An aspartate on a loop of the target, a type II toxin-antitoxin RelE/ParE family toxin from Acinetobacter, places a negative charge beside a hydrophobic stretch of leucine, alanine, valine and proline. This loop forms part of the site for a 120-residue nanobody, whose variants are ranked here. All structures and outcomes are computed predictions of the interface, with no experiment behind them.

The target sequence is: MPQVILTRNALNDLSRLKVFLQTKNPEAAKEAVITIRSHLKELATTPLAHVPDDERPDFRILIIPFGSSGYKAWYRYKTGEDVVIVSIKHQREDAY

The starting nanobody is: DVQLVESGGGLVQAGGSLRLSCAASGFTAGIEVSYWGRQAPGKGREWVSFIKIRTGKIAYASSVKGRFTISRDNAKNTLYLQMNNLKPEDTALYYCAKIYRSSNFLRESWGQGTQVTVSS

Predicted complex (target, then binder):
């Protein structure tokens, strides 16, 4: 069963997203981090379930709903290797 | 929201064919990706085939390429999967999924699935 590994960039993204929400709604910030981490953890069991990104076909996009909005995570996965999370963004952010 | 209902599954002998249908209802104007996935017994979900709506791009997982064909009927809001030369390894719960934009945000919906069982 593959491990789910966050790159330094993905960890920085998660921290940035938490800090942004924390100034507005500390309870939502806590819930958002929990929700994101939970969806990322599920990739260990379903790494092949999500469709490739058009522009970077080695990467797949995981849609993470949260309240009335949500996040996206980009990850790469090759059978026999680990799941590597490379980026996490709120859906209102620019792509990449 | 988009609601999805699959049909067309069943029991078939190896080498046979089935055609799956997925009827979409609700807010269908925002659909950006339509796809089929499957879950074999004791395994995780995997995508099988997709259509990207804006570009018309179609792709298949390597395990089904050349045997399965995805198509759609926009007038009926229906997605199809033609499955030919079925193998016991194709036994799975087949589900359709759609990625759609609602109020500027992407959402994903899945149907409950239709069982396909291929006997040797």
């Amino acid at each position: 069963m593959p491990q789910v590994i966050l790159t330094r960039n993905a960890l920085n993204d998660l921290s940035r997203l938490k800090v942004f929400l924390q100034t507005k709604n500390p309870e939502a910030a806590k819930e958002a981090v929990i929700t994101i981490r939970s969806h990322l953890k599920e990739l260990a069991t379903t790494p092949l379930a999500h469709v490739p990104d058009d522009e970077r076909p080695d990467f797949r996009i995981l849609i993470i709903p949260f309240g009335s909005s949500g996040y996206k995570a980009w990850y790469r996965y090759k059978t026999g290797e680990d799941v590597v999370i490379v980026s996490i963004k709120h859906q209102r952010e620019d792509a990449y | 929201d988009v609601q999805l209902v699959e049909s067309g599954g069943g029991l078939v002998q190896a080498g046979g064919s089935l055609r799956l249908s997925c009827a979409a209802s609700g807010f269908t104007a925002g659909i950006e990706v339509s796809y089929w996935g499957r879950q074999a017994p004791g395994k995780g979900r995997e995508w099988v085939s997709f259509i990207k709506i804006r570009t018309g791009k179609i792709a298949y997982a390597s395990s089904v390429k050349g045997r399965f064909t995805i198509s759609r009927d926009n007038a009926k809001n229906t997605l199809y999967l033609q499955m030919n030369n079925l193998k016991p390894e194709d036994t799975a719960l087949y589900y359709c999924a759609k990625i759609y934009r609602s109020s500027n945000f992407l959402r994903e919906s899945w149907g409950q699935g239709t069982q396909v069982t291929v006997s040797s």

Residues are numbered sequentially along each chain, not by an antibody scheme. At the start, the binder's Tyr35, Trp47 and Phe50 cover the target loop from Leu48 to Pro52, and its Lys52 pairs with the aspartate, Asp54. In CDR3, Ile99 and Leu106 rest on target Ile63, while Phe105, Leu106 and Arg107 between them reach target Ser68, Ser69, Gln91 and Arg92. Each round makes one replacement in the binder and is compared with the running best, initially this starting design.

Round 1 tests Arg107→Phe in CDR3, where the arginine lies against target Ser69 and hydrogen-bonds to the backbone of Ser68 and Ser69. The predicted change in binding is a large decrease. The variant cannot be placed on the target with confidence, so its contacts are unknown, but a phenyl ring has no donor with which to keep those hydrogen bonds.

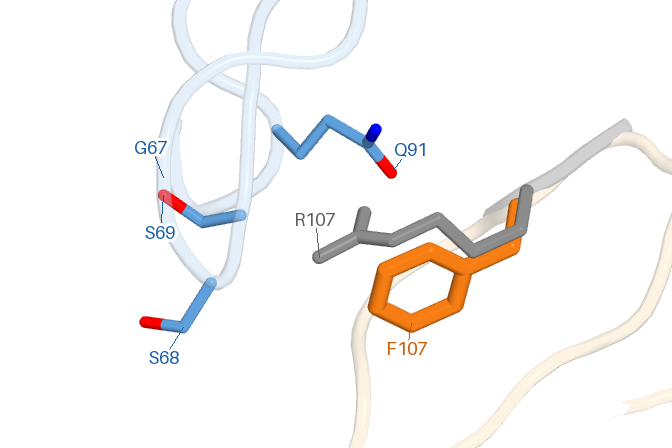
Arg107→Phe beside target Gly67, Ser68, Ser69 and Gln91, with the old side chain in gray, the new one in orange and target residues in blue. Dashes in these pictures mark polar contacts in a single prediction; the text follows the consensus of the predictions, so the two can differ.

Round 2 makes Ile99→Phe, at a CDR3 residue that rests on Ile63 in a target strand. With this replacement in the sequence, affinity is expected to be lower, and isoleucine stays. No reliable binding geometry emerges. Both side chains are hydrophobic, so the size or shape of the ring is the likelier difficulty.

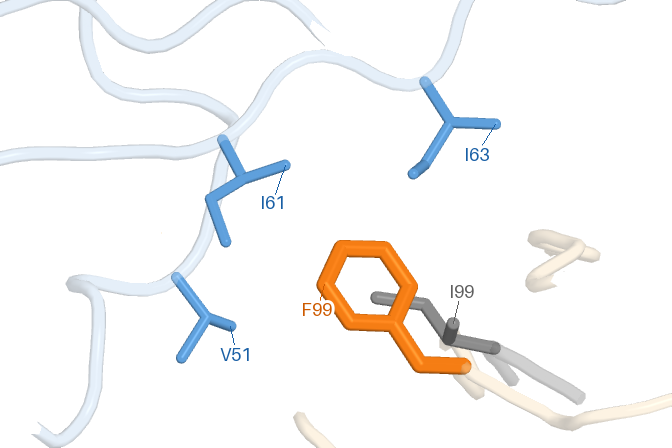
Ile99→Phe with target Val51, Ile61 and Ile63.

In round 3, Arg107→Ser puts a small polar residue in place of the arginine bonded to target Ser68 and Ser69. Modelling suggests much poorer binding, leaving the starting design as the running best. The complex is again uncertain. Serine can donate a hydrogen bond, but is probably too short to reach the same backbone.

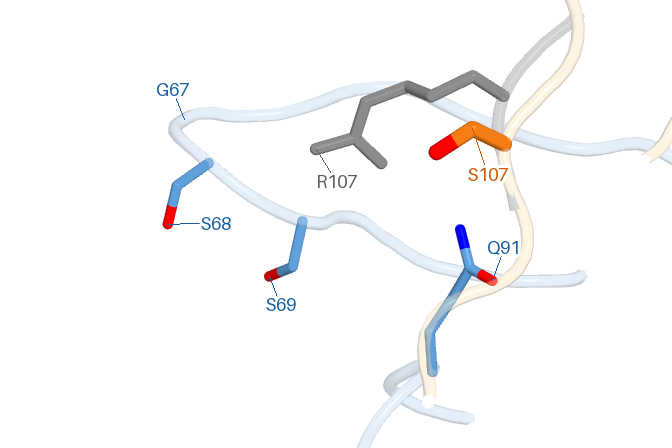
Arg107→Ser with target Gly67, Ser68, Ser69 and Gln91.

Round 4 turns to CDR2 with Lys52→Arg. The lysine lies against target Asp54, forms a salt bridge with it and hydrogen-bonds to the backbone of target Pro52. The computed effect is a large increase in binding, and Arg52 enters the running best. Arginine makes the same contacts, so these alone do not explain the gain. Its longer reach and flat guanidinium group may allow better hydrogen-bond geometry.

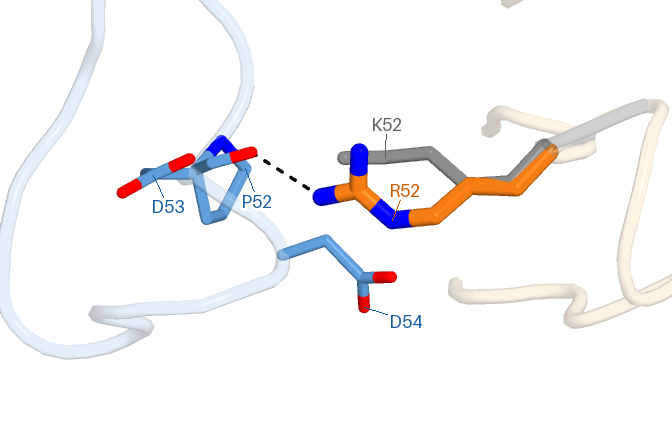
Lys52→Arg with target Pro52, Asp53 and Asp54.

Round 5 tries Phe50→Tyr, adding a hydroxyl to the CDR2 ring that covers target Val51 and Pro52. Once tyrosine is present, predicted affinity is lower, and the replacement is dropped. The ring still covers both residues. The hydroxyl finds no hydrogen-bond partner on the target and may be costly to remove from water.

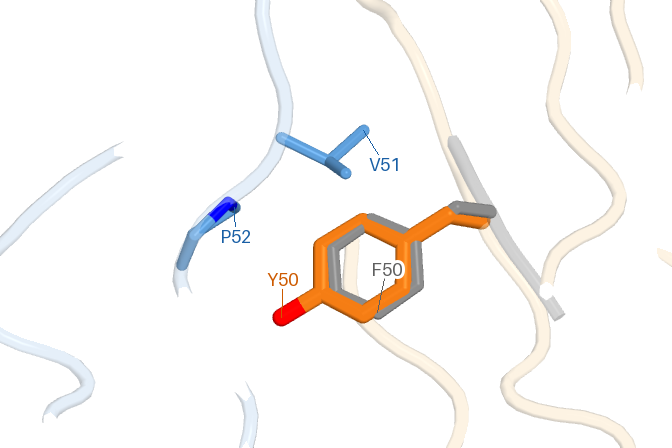
Phe50→Tyr with target Val51 and Pro52.

Round 6 introduces Arg107→Asn, offering an amide to the target backbone at Ser68 and Ser69, where the arginine binds. The prediction points to poorer binding, so arginine is retained. Asparagine loses those bonds and only grazes target Ile63. Together with the phenylalanine and serine variants, this suggests that the position needs both length and hydrogen-bond donors.

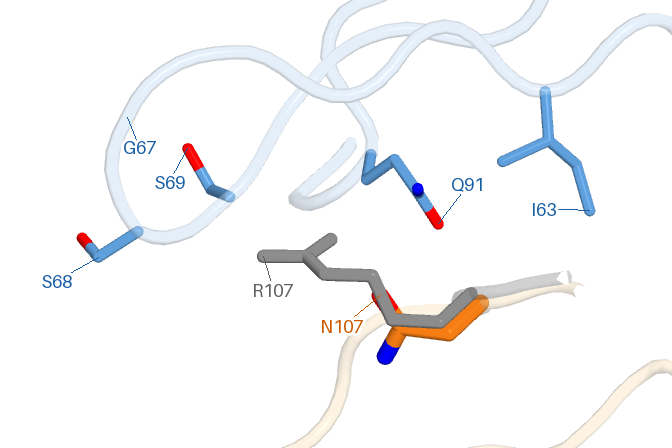
Arg107→Asn with target Ile63, Gly67, Ser68, Ser69 and Gln91.

In round 7, Glu108→Gly removes a CDR3 side chain that brushes target His50 and Ile63. The modelled change in binding is a decrease, and the running best stands. Glycine keeps no lasting contact with the target. Even marginal coverage of this patch may be useful, or glycine may make the end of CDR3 too flexible.

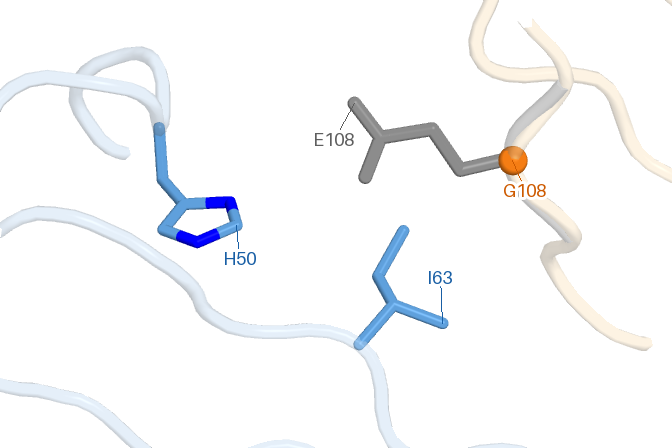
Glu108→Gly with target His50 and Ile63.

Round 8 examines Arg52→Phe, replacing the residue that pairs with target Asp54 and bonds to the backbone of target Pro52. With phenylalanine in place, affinity is expected to fall, and Arg52 remains. The ring lies against Asp54 but forms neither the salt bridge nor the hydrogen bond. Packing alone apparently cannot match arginine at this polar spot.

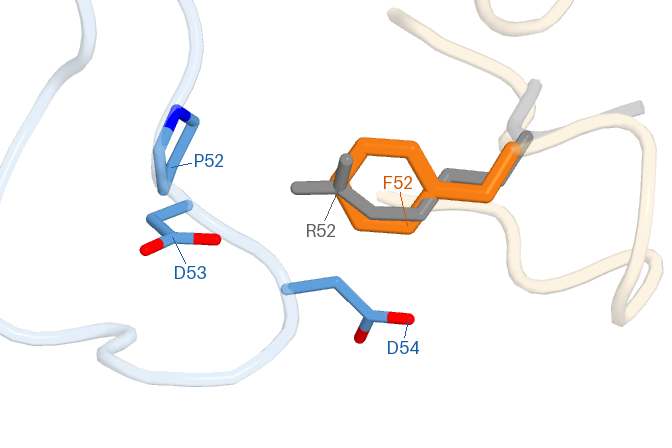
Arg52→Phe with target Pro52, Asp53 and Asp54.

Round 9 moves to CDR1 with Val33→Tyr, where the valine makes only glancing contact with target Val51. Modelling suggests far poorer binding, and the variant is set aside. It has no dependable placement on the target. One possibility is that so large a ring crowds the target loop and disturbs the neighbouring contacts.

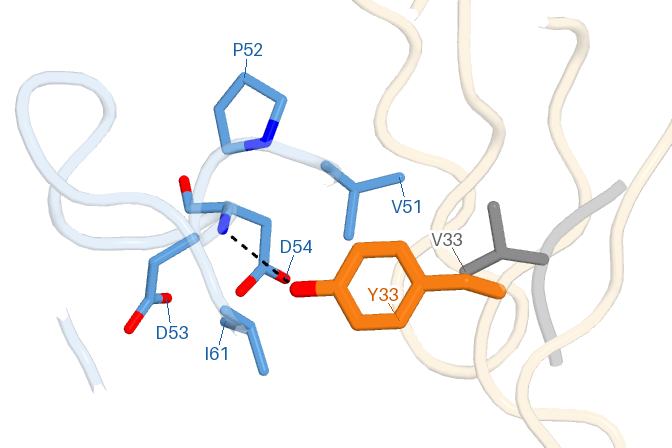
Val33→Tyr with target Val51, Pro52, Asp53, Asp54 and Ile61.

Round 10 tests Glu108→Leu, at the glutamate that lightly meets target His50 and Ile63. The predicted change in binding is an increase, and Leu108 is carried forward. Leucine touches the same pair just as lightly, but contacts appear elsewhere: binder Tyr35 hydrogen-bonds to the backbone of target Ala49, binder Phe105 meets target His90, and binder Arg107 meets target Pro65. Exchanging a charge for a moderate hydrophobic group near Ile63 plausibly lets the wider interface settle.

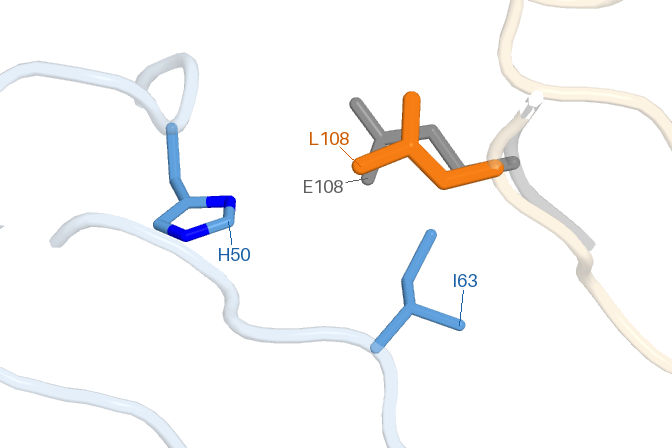
Glu108→Leu with target His50 and Ile63.

In round 11, Ala29→Gly removes a methyl group from a CDR1 position with no persistent target contact. Once glycine is in the sequence, computed affinity is higher, and this variant becomes the running best. Gly29 does not engage the target either, and binder Arg107 loses its hydrogen bond to target Ser68. The contacts therefore do not explain the gain, which might come from a backbone conformation that glycine adopts more easily.

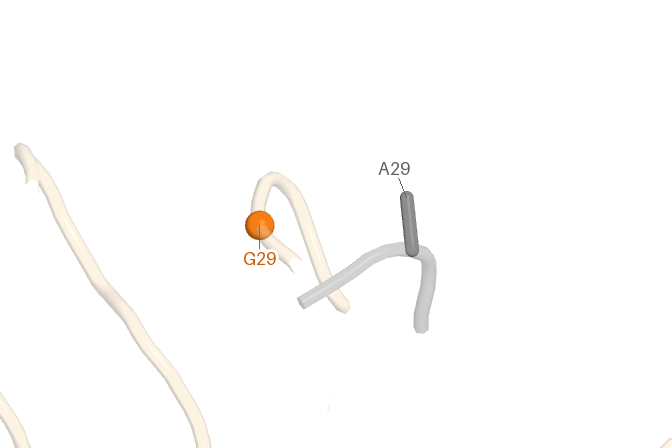
Ala29→Gly, with the old binder laid onto the new pose and no target residue near enough to draw.

Round 12 makes Asn104→Asp, at a CDR3 residue on the fringe of target Arg92. The prediction suggests essentially unchanged binding, and Asn104 is kept. Aspartate remains in the same faint contact and forms no salt bridge, perhaps because the opposite charges are too distant or too exposed to water.

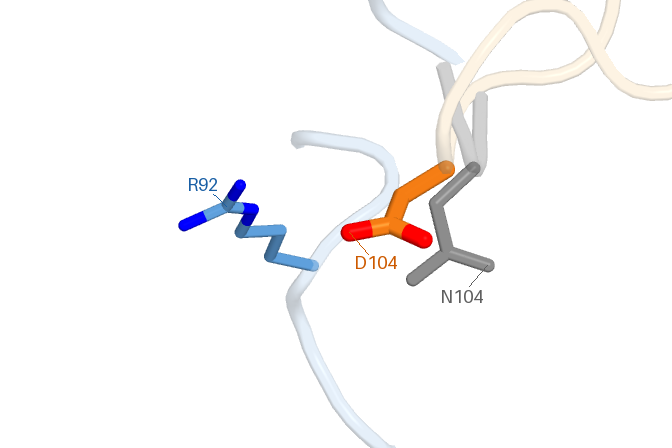
Asn104→Asp with target Arg92.

Round 13 tries Phe105→Thr in CDR3. The phenylalanine spans target Ser68 and Ser69 on one side and His90, Gln91 and Arg92 on the other. The computed effect on binding is a decrease, so the ring stays. Threonine keeps contact with the serines and hydrogen-bonds to the Ser68 backbone, but gives up the stretch from His90 to Arg92. Binder Arg107 also loses its hold on target Pro65, Gly67 and Ser69, suggesting that the ring both bridges the site and supports this neighbour.

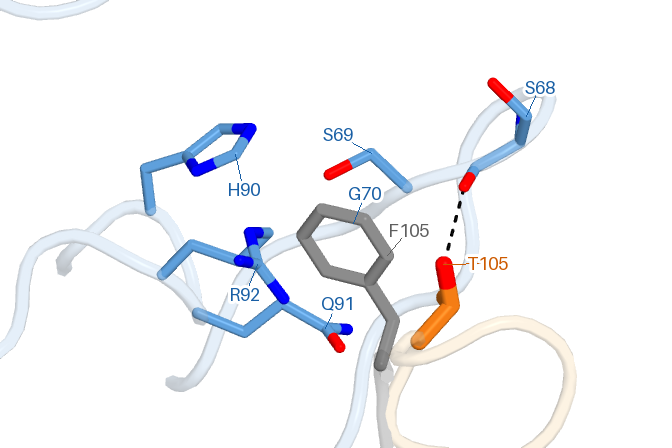
Phe105→Thr with target Ser68, Ser69, Gly70, His90, Gln91 and Arg92.

Round 14 introduces Lys57→Tyr in CDR2, where the lysine forms a salt bridge with target Asp54. With tyrosine there, affinity is expected to be about the same, and the running best keeps lysine. The salt bridge disappears and no stable contact replaces it. It seems to contribute little, possibly because binder Arg52 already engages the same carboxylate.

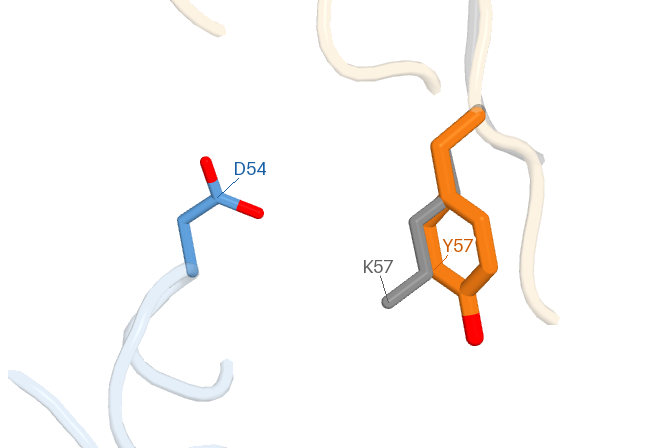
Lys57→Tyr with target Asp54.

In round 15, Gly29→Arg puts a long, charged side chain at a CDR1 position that stands clear of the target. Modelling suggests poorer binding, and glycine is retained. Arginine finds no steady partner there either, so contacts offer no explanation. That glycine outranks both alanine and arginine is consistent with an effect on the shape of CDR1.

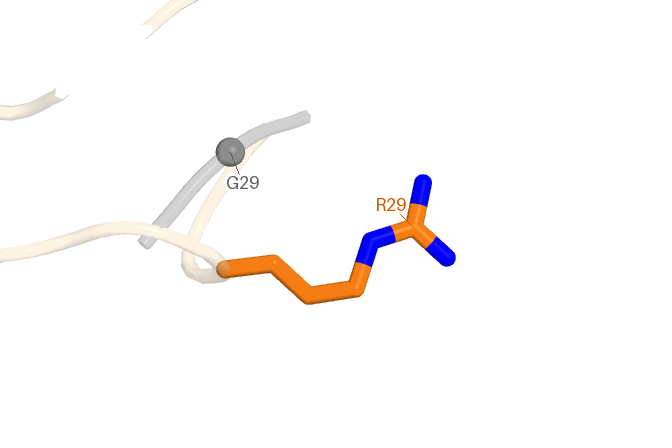
Gly29→Arg, with no target residue near enough to draw.

Round 16 examines Ile99→Asn, exchanging the hydrophobic partner of target Ile63 for a polar residue of similar size. The predicted change in binding is a decrease, and Ile99 remains. Asparagine only skims target Val51 and Ile63. Binder Trp47 loses contact with target Val51, binder Lys57 comes to lie against target Asp54, and binder Arg107 trades a backbone hydrogen bond at target Gly67 for one at Ser68. Since phenylalanine also ranks lower, the position appears to want a compact aliphatic group.

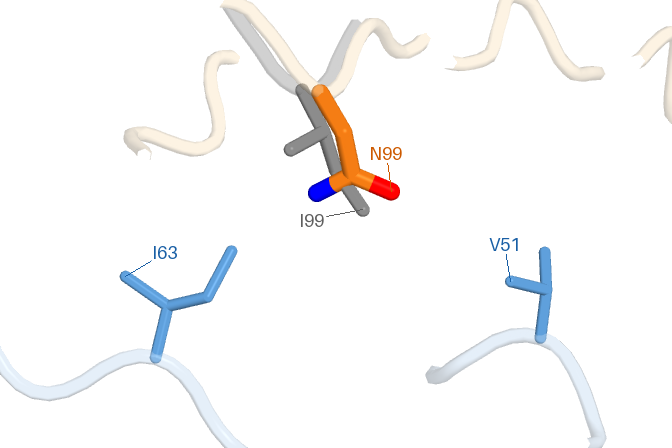
Ile99→Asn with target Val51 and Ile63.

Round 17 tests Asn104→Gly, removing the amide from the residue that just reaches target Arg92. Once it is gone, predicted affinity is about the same, and the replacement is not adopted. Glycine still grazes Arg92. With aspartate also neutral in effect, this side chain seems to matter little.

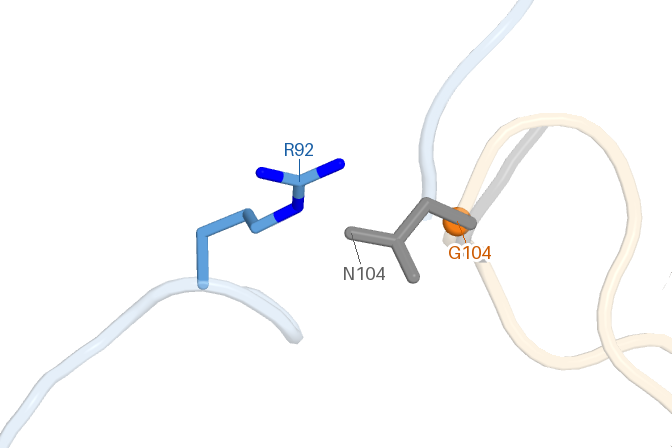
Asn104→Gly with target Arg92.

Round 18 makes Arg52→Tyr, at the arginine that holds target Asp54 by a salt bridge and target Pro52 by a hydrogen bond. Modelling suggests roughly unchanged binding, and arginine stays. Tyrosine lies against Asp54 and hydrogen-bonds to the backbone of both target residues, while binder Thr55 gains a hydrogen bond to Asp54. These bonds probably compensate for the salt bridge. The contrast with phenylalanine and lysine suggests that well-placed donors matter more here than charge.

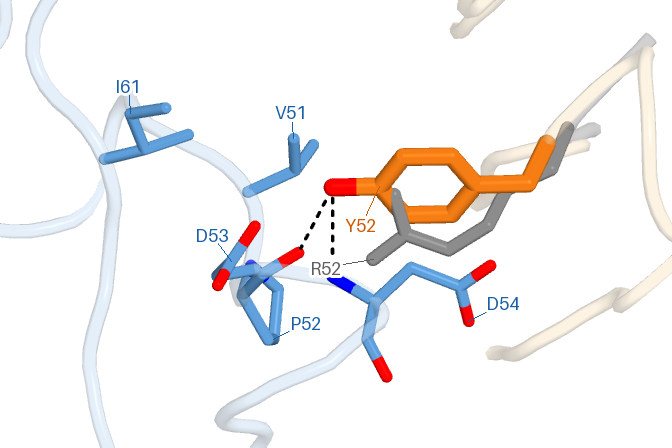
Arg52→Tyr with target Val51, Pro52, Asp53, Asp54 and Ile61.

Round 19 tries Leu108→Phe, enlarging the side chain that brushes target His50 and Ile63. The computed change in binding is a decrease, and leucine is kept. Phenylalanine sits more fully against both residues, so the amount of contact does not account for the result. The rigid ring may fit only at some cost to the surrounding interface.

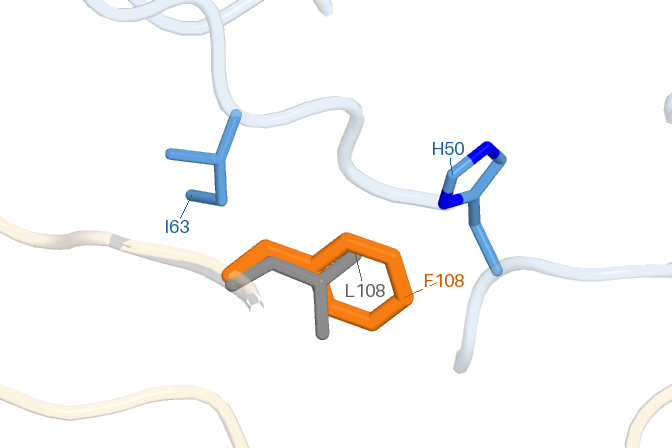
Leu108→Phe with target His50 and Ile63.

The best design overall carries Ala29→Gly + Lys52→Arg + Glu108→Leu. Its interface is modelled with confidence, and its predicted binding is far better than that of the start.

Its sequence is: DVQLVESGGGLVQAGGSLRLSCAASGFTGGIEVSYWGRQAPGKGREWVSFIRIRTGKIAYASSVKGRFTISRDNAKNTLYLQMNNLKPEDTALYYCAKIYRSSNFLRLSWGQGTQVTVSS

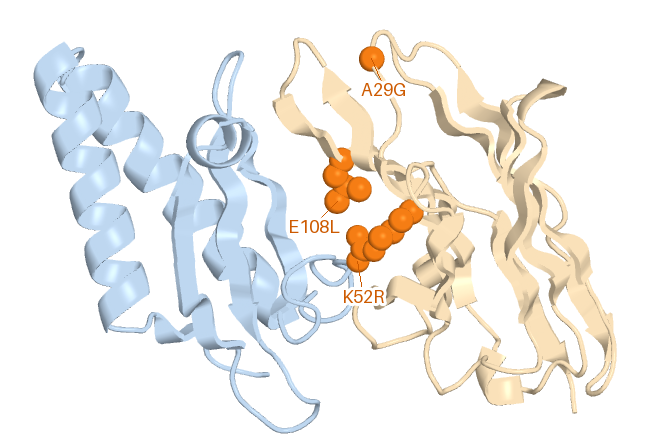
The whole final complex, with the target in pale blue, the binder in pale orange and the side chains that differ from the start as orange spheres.

Along the target loop from Leu48 to Asp54, the predictions favor aromatic cover followed by hydrogen bonding. Binder Tyr35, Trp47 and Phe50 cover target Val51 and Pro52, with phenylalanine preferred to tyrosine at position 50. Framework residues Arg45 and Trp47 bond backbone to backbone with target Ala49 and Leu48, although neither they nor Tyr35 are varied here. Facing target Asp54, binder position 52 does best with a long donor, arginine or tyrosine.

In CDR3, the predictions favor medium aliphatic residues, Ile99 and Leu108, near target Ile63, alongside the untested Leu106. They also favor Phe105 to bridge the target's serine loop and its His90 to Arg92 segment, and Arg107 to reach that loop's backbone. Away from direct contact, glycine is preferred at binder position 29, while positions 57 and 104 tolerate the replacements tried. The changes to avoid in the binder are aromatic bulk at 33, 99 or 108, a small polar residue at 99 or 105, lysine or phenylalanine at 52, glycine at 108, and loss of the long donor at 107.